Side-chain swaps in a minibinder against a transglycosylase SLT domain protein

The target is a transglycosylase SLT domain-containing protein from Pseudomonadota.

Target sequence: MAPKPKKKIHSHKDKLTPKSVTAPQKVEVDDTARLKEIRSLVEKNNQSSLPTDLIICQIYMESRFDSNPHNSDSSAKGLMQLLKAPIREMYRIENMQKPRSERLTDEEAFKKADVFHDSPSLLNDAINIQTGTKYLQMLIDKQKKKGASDPISEAYKDYRGLRNGIYYRKIKAMADKLKDNPESMQILRDGVK

Starting binder sequence: SMTIDEAIEALEMRLKYKRDRLKDLESASNANSASGKAQIQSLKSFIKDAIEELEEAKKEKAQ

All structures and binding effects here are computed rather than measured, and they may be mistaken.

Step 1. Is predicted binding impaired by Asp20→Ser + Phe46→Glu in the starting binder? Prediction: Not at all; it's enhanced. On the binder's second helix, Phe46 lies against target Ser63 and Arg64, whereas Glu46 forms a salt bridge with Arg64. The binder repositions: its Asp49 gives up Arg64, and its Arg14 gains a hydrogen bond to the target's Glu62 backbone. Position 20 makes no lasting contact, so charge pairing at 46 is the likelier cause, though it isn't isolated. This variant becomes the current lead.

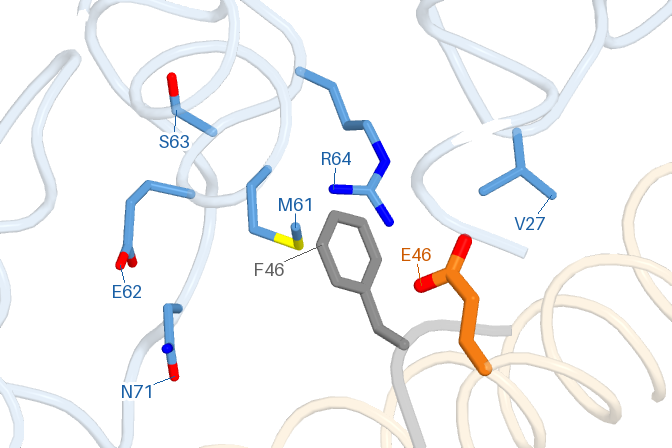
Phe46→Glu near target Ser63 and Arg64, with the old side chain in gray, the new one in orange and target residues in blue. The close-ups each come from a single predicted structure, whose polar contacts are dashed; a bond that most other predictions lack is treated as absent in the text.

Step 2. Is it true that Arg21→Lys + Glu46→Leu would leave predicted binding unaffected? Prediction: No, binding would drop sharply. Leu46 touches target Arg64 but cannot pair with its charge, and neither side chain at 21 holds on to the target. The binder moves, bringing its Arg14 near the like-charged target Arg160. The missing salt bridge is a plausible cause. Neither swap is kept.

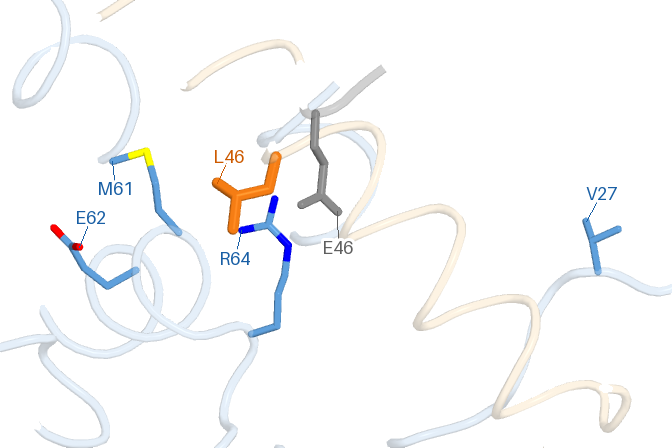
Glu46→Leu with target Glu62 and Arg64.

Step 3. Statement: Arg21→Lys + Glu60→Gln would impair modelled recognition of the target. True? Prediction: Not true; recognition would improve. Near the end of the second helix, Glu60 hydrogen-bonds to the backbone of target Arg163, and Gln60 reaches the Gly161 backbone too. An amide can donate hydrogen bonds as well as accept them, which may suit this loop. Binder Ser1 also gains a hydrogen bond to target Lys142, and binder Asp49 a salt bridge to Lys170. Lys21 remains out of contact, and its presence here points to Leu46 as the trouble in step 2. Both swaps join the current lead.

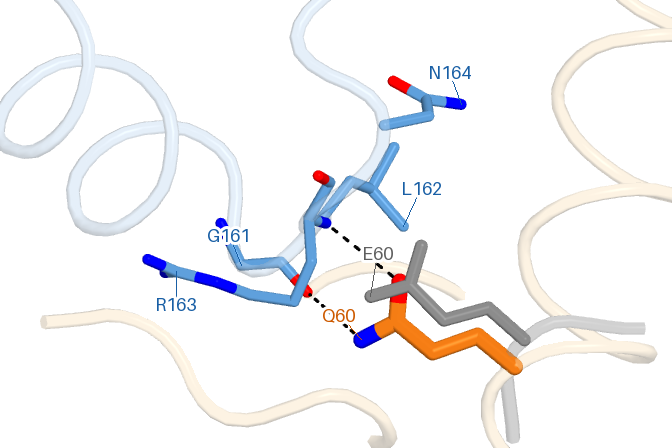
Glu60→Gln beside target Gly161, Leu162 and Arg163.

Step 4. Explain whether the Tyr17→Phe + Glu46→Leu variant gains or loses predicted affinity compared with the current lead. Prediction: It loses a great deal. Tyr17, on the first helix, rests against target Asn71, and Glu46 pairs with target Arg64. The variant cannot be placed reliably, so its contacts are unknown. Leu46 is again suspect, which leaves the value of the tyrosine hydroxyl unsettled.

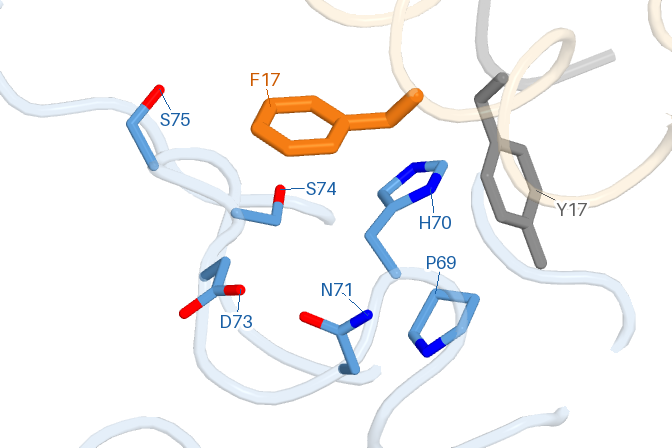
Tyr17→Phe near target His70 and Asn71.

Step 5. Consider Glu6→Ala + Arg14→Phe. Does it raise, lower or preserve predicted binding? Prediction: It lowers it greatly. Both sit on the first helix, Glu6 against target Ala85 and Arg14 in a salt bridge with target Glu62. No dependable arrangement emerges for the variant. Phenylalanine cannot replace that charge pairing, but either swap could be responsible.

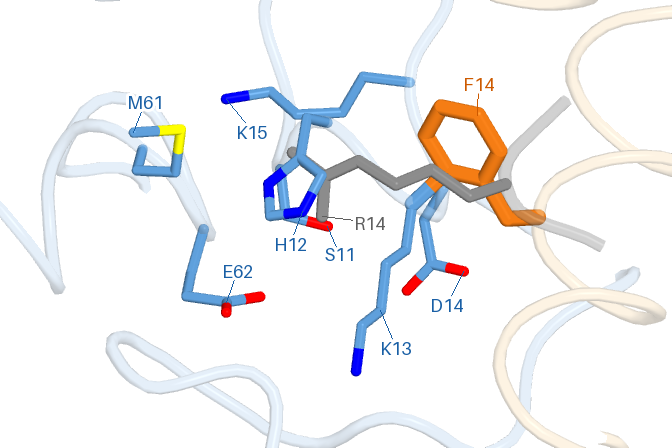
Arg14→Phe with target Met61 and Glu62.

Step 6. Does Met13→Lys + Ser35→Thr leave predicted binding unchanged? Prediction: Yes, about unchanged. Met13 only grazes target Asn71 and Asp73, while Lys13 settles against Ser74 without forming a salt bridge. Position 35 stays clear of the target. These positions seem tolerant, and the current lead stands.

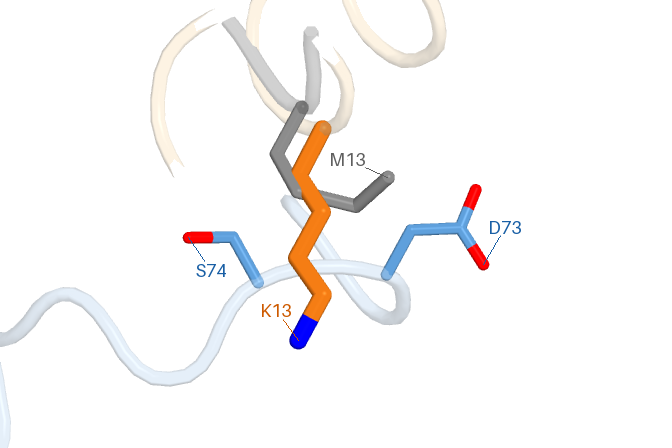
Met13→Lys next to target Asp73 and Ser74.

Step 7. Is predicted binding impaired by Arg14→Gln + Glu53→Arg? Prediction: Yes, severely impaired. In the current lead, Arg14 pairs with target Glu62, and Glu53 on the second helix pairs with target Arg160. The variant's position is too uncertain to read contacts from. Gln14 removes a matching charge and Arg53 would put a positive charge beside Arg160, so both may contribute.

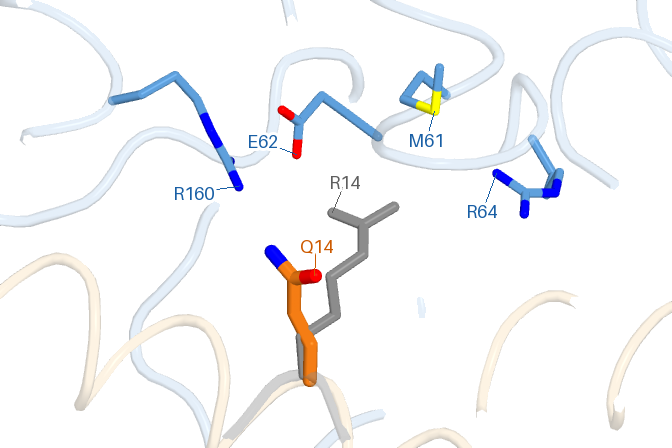
Arg14→Gln, with the variant laid onto the earlier design's pose, near target Glu62 and Arg160.

Step 8. Is it true that Ser1→Thr + Ala7→Glu would leave predicted binding unaffected? Prediction: No, binding would fall steeply. Ser1, at the binder's tip, hydrogen-bonds through its backbone to target Glu89 and Tyr135, and also bonds to Lys142. Ala7, on the first helix, lies against target Gly161 and Leu162. The variant finds no convincing fit. Both swaps add bulk at what look like snug sites, and their effects can't be separated.

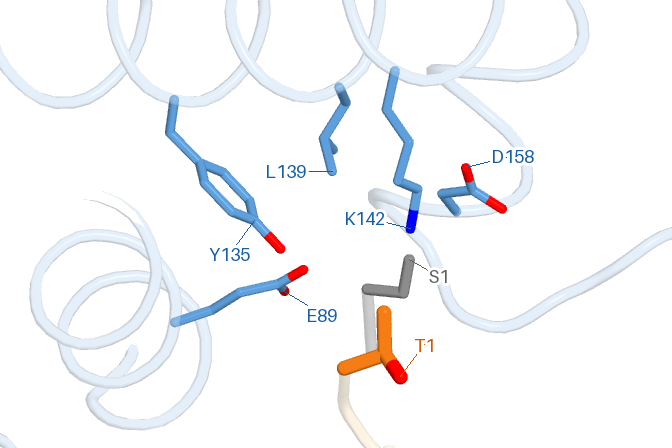
Ser1→Thr, with the variant laid onto the earlier design's pose, among target Glu89, Tyr135, Lys142 and Asp158.

Step 9. Statement: Gln39→Ile + Asp49→Trp would impair modelled recognition of the target. True? Prediction: Not true; recognition stays about steady. On the second helix, Ile39 meets target Val27 and Glu28, where Gln39 only brushed Glu28. Trp49 trades the salt bridge with target Lys170 for nonpolar contact with Met61, Tyr167 and Lys170, while binder Ala7 and Glu53 lose touch with target Leu162. Gains and losses may cancel, and the swaps are not adopted.

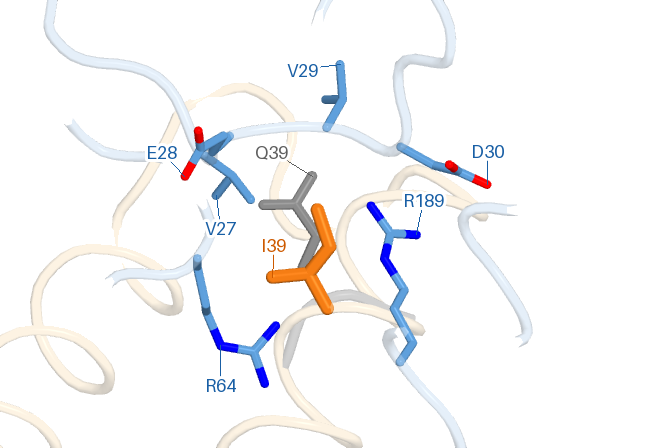
Gln39→Ile, with the old binder laid onto the new pose, beside target Val27 and Glu28.

Step 10. Explain whether the Glu6→Ser variant gains or loses predicted affinity compared with the current lead. Prediction: It loses heavily. This swap alone leaves the binder without a trustworthy placement. Glu6 merely rests on target Ala85, which doesn't explain so large an effect; its length or charge may matter. It follows that step 5 can't be pinned on Phe14 alone.

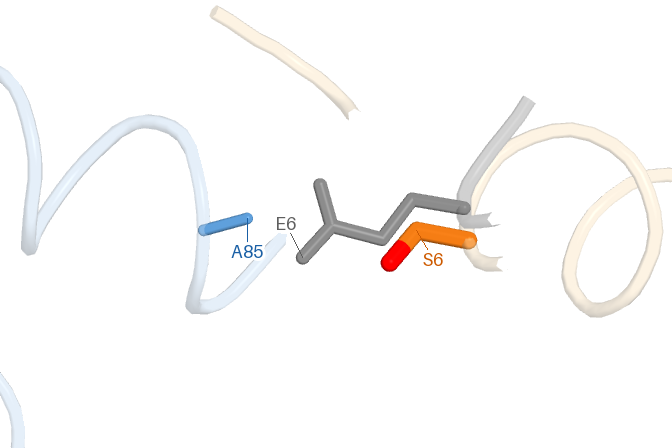
Glu6→Ser with target Ala85.

Step 11. Consider Lys16→Asn + Tyr17→Ser. Does it raise, lower or preserve predicted binding? Prediction: It lowers it. Asn16 still touches target Asp73 but lacks the salt bridge that Lys16 makes. Ser17 keeps contact with target Asn71 and adds a hydrogen bond to it. That bond apparently doesn't make up for the lost charge, the lost ring or both, so the current lead stays.

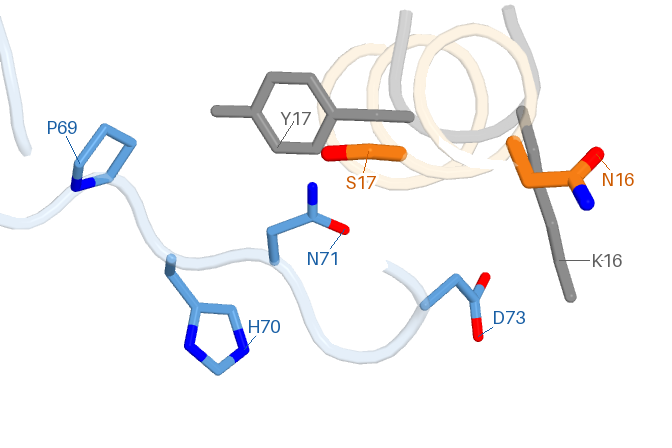
Lys16→Asn + Tyr17→Ser near target His70, Asn71 and Asp73.

Step 12. Does Leu11→Phe leave predicted binding unchanged? Prediction: No, binding goes up. From the first helix, Leu11 scarcely reaches target Arg160 and Leu162, whereas Phe11 sits against both. The larger ring probably fills spare room, and a flat aromatic face suits both an arginine and a leucine neighbor. Binder Ala7 loses contact with Leu162, but the gain belongs to this single swap, which is carried into the current lead.

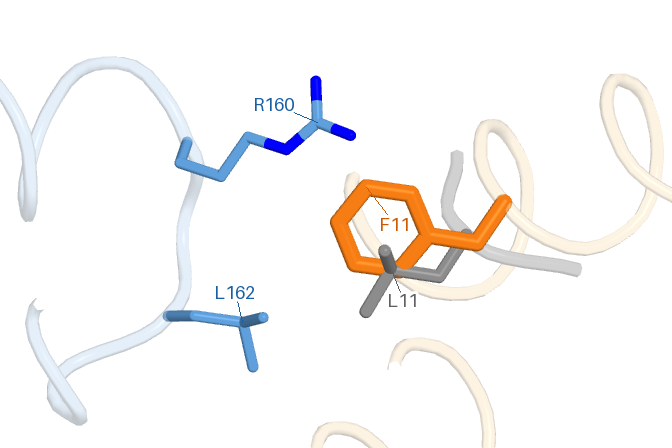
Leu11→Phe beside target Arg160 and Leu162.

Step 13. Is predicted binding impaired by Ala7→Trp? Prediction: Yes, badly impaired. Ala7 sits directly against target Gly161, and with tryptophan there the complex can't be modelled with confidence. A methyl group close to the target's backbone probably leaves no room for anything large, which also fits the result with Glu7 in step 8.

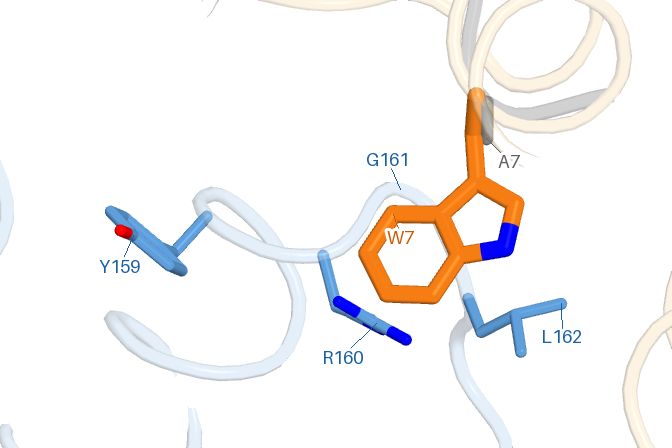
Ala7→Trp, with the variant laid onto the earlier design's pose, near target Arg160, Gly161 and Leu162.

Step 14. Is it true that Ala7→Trp + Ala38→Arg would leave predicted binding unaffected? Prediction: No, binding would drop a long way. Again no reliable placement appears. Ala38, on the second helix, has no lasting contact with the target, and Arg38 fails to rescue the variant. The presumed crowding of target Gly161 by Trp7 is enough to account for this.

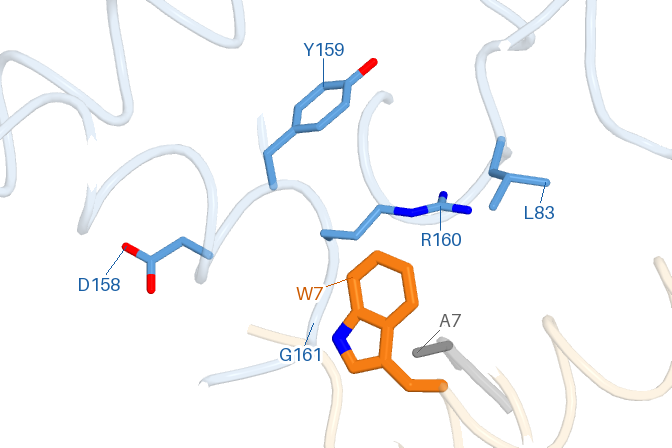
Ala7→Trp with target Tyr159, Arg160 and Gly161.

Step 15. Statement: Ala38→Arg alone would impair modelled recognition of the target. True? Prediction: Not true; recognition holds roughly steady. Arg38 engages the target no more than alanine does, which supports Trp7 as the cause in step 14. A new charge seems to add little without a partner, and the swap is not kept.

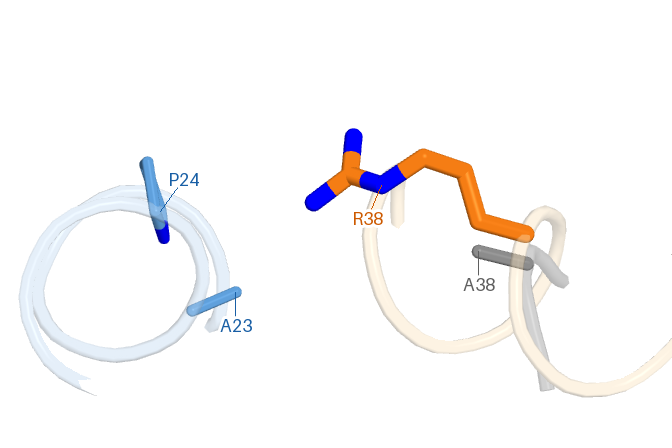
Ala38→Arg with target Ala23 and Pro24.

Step 16. Explain whether the Glu53→Leu variant gains or loses predicted affinity compared with the current lead. Prediction: It loses affinity. Glu53 forms a salt bridge with target Arg160 and lies against Leu162, but Leu53 hardly meets either. The salt bridge between binder Lys16 and target Asp73 also disappears. Position 53 appears to need its negative charge, consistent with step 7.

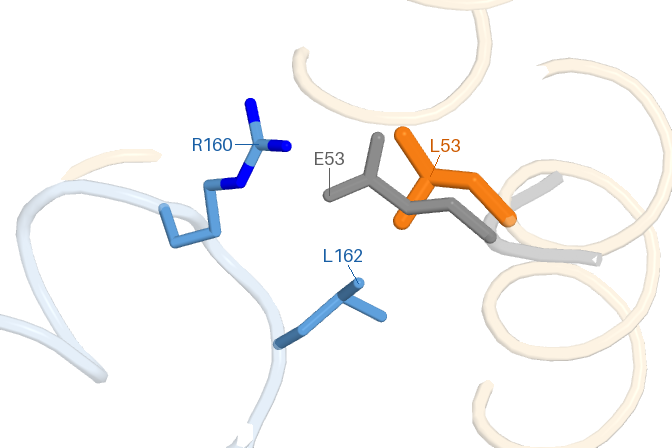
Glu53→Leu near target Arg160 and Leu162.

Step 17. Consider Phe11→Tyr + Lys16→Leu. Does it raise, lower or preserve predicted binding? Prediction: It lowers it. Tyr11 keeps the ring against target Arg160 and Leu162 and adds hydrogen bonding to Arg160, while Leu16 lets go of target Asp73 altogether. As in step 11, losing Lys16 accompanies a decline, making it the likelier cause, though a cost from the new hydroxyl can't be excluded.

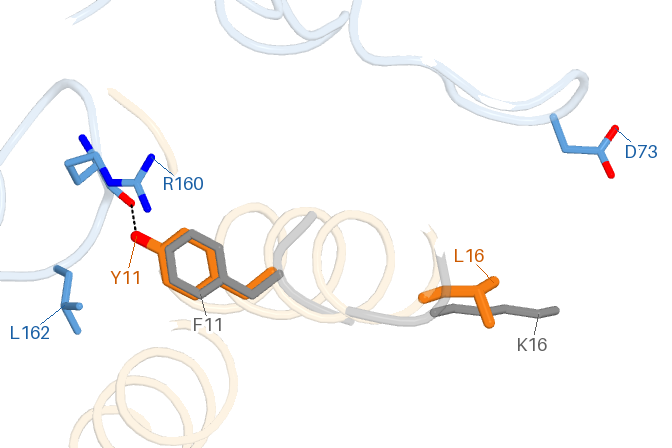
Phe11→Tyr + Lys16→Leu with target Asp73, Arg160 and Leu162.

Step 18. Does Gln60→Ile leave predicted binding unchanged? Prediction: No, binding goes far down. Isoleucine's side chain cannot make Gln60's hydrogen bonds to the backbone of target Gly161 and Arg163, and it only skims Leu162. The binder shifts, its Ser1 losing target Tyr135 and its Tyr17 losing His70. A polar side chain at 60, whether glutamine or the earlier glutamate, seems to help hold the whole binder in place.

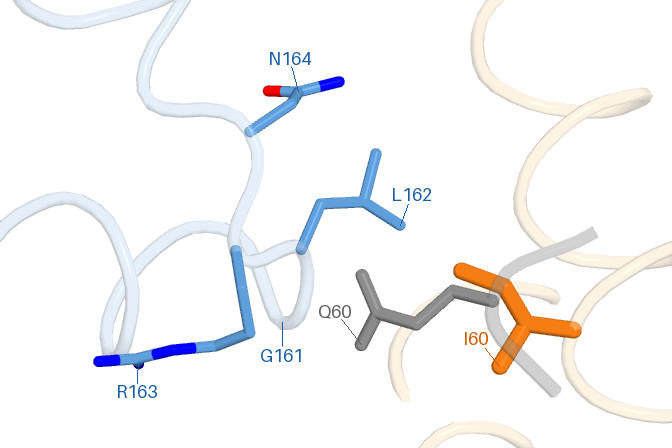
Gln60→Ile beside target Gly161, Leu162 and Arg163.

The best design overall comes from step 12 and carries Leu11→Phe + Asp20→Ser + Arg21→Lys + Phe46→Glu + Glu60→Gln. It is predicted to bind far better than the starting binder, with a confidently modelled interface.

Final binder sequence: SMTIDEAIEAFEMRLKYKRSKLKDLESASNANSASGKAQIQSLKSEIKDAIEELEEAKKQKAQ

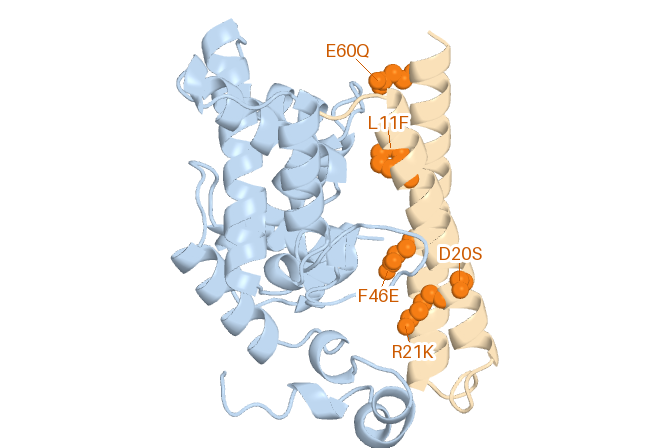
The whole final complex, with the target in pale blue, the binder in pale orange and side chains that differ from the start as orange spheres.

The predictions favor a binder that fits closely along the target's stretch from Asp158 to Arg163. Single swaps give the clearest evidence there: a small alanine at binder position 7 against Gly161, an aromatic ring at 11 against Arg160 and Leu162, an acid at 53 for Arg160, and a hydrogen-bonding side chain, preferably glutamine, at 60 for the loop's backbone. Binder Glu6 is also worth keeping, for reasons its contacts don't reveal.

Beyond that stretch, they favor matched charges, although this evidence comes from paired swaps: binder Glu46 with target Arg64, Arg14 with Glu62, and Lys16 with Asp73. Binder Ser1 and Met2 hold the tip near target Glu89, Tyr135 and Asp158, and binder Tyr17 rests on target His70 and Asn71. Binder positions 13, 35, 38, 39 and 49 tolerate the swaps tried, with no clear gain.

The predictions weigh against bulk at binder position 7, a short side chain at 6, nonpolar side chains at 46, 53 or 60, and removal of the positive charge at 14 or 16.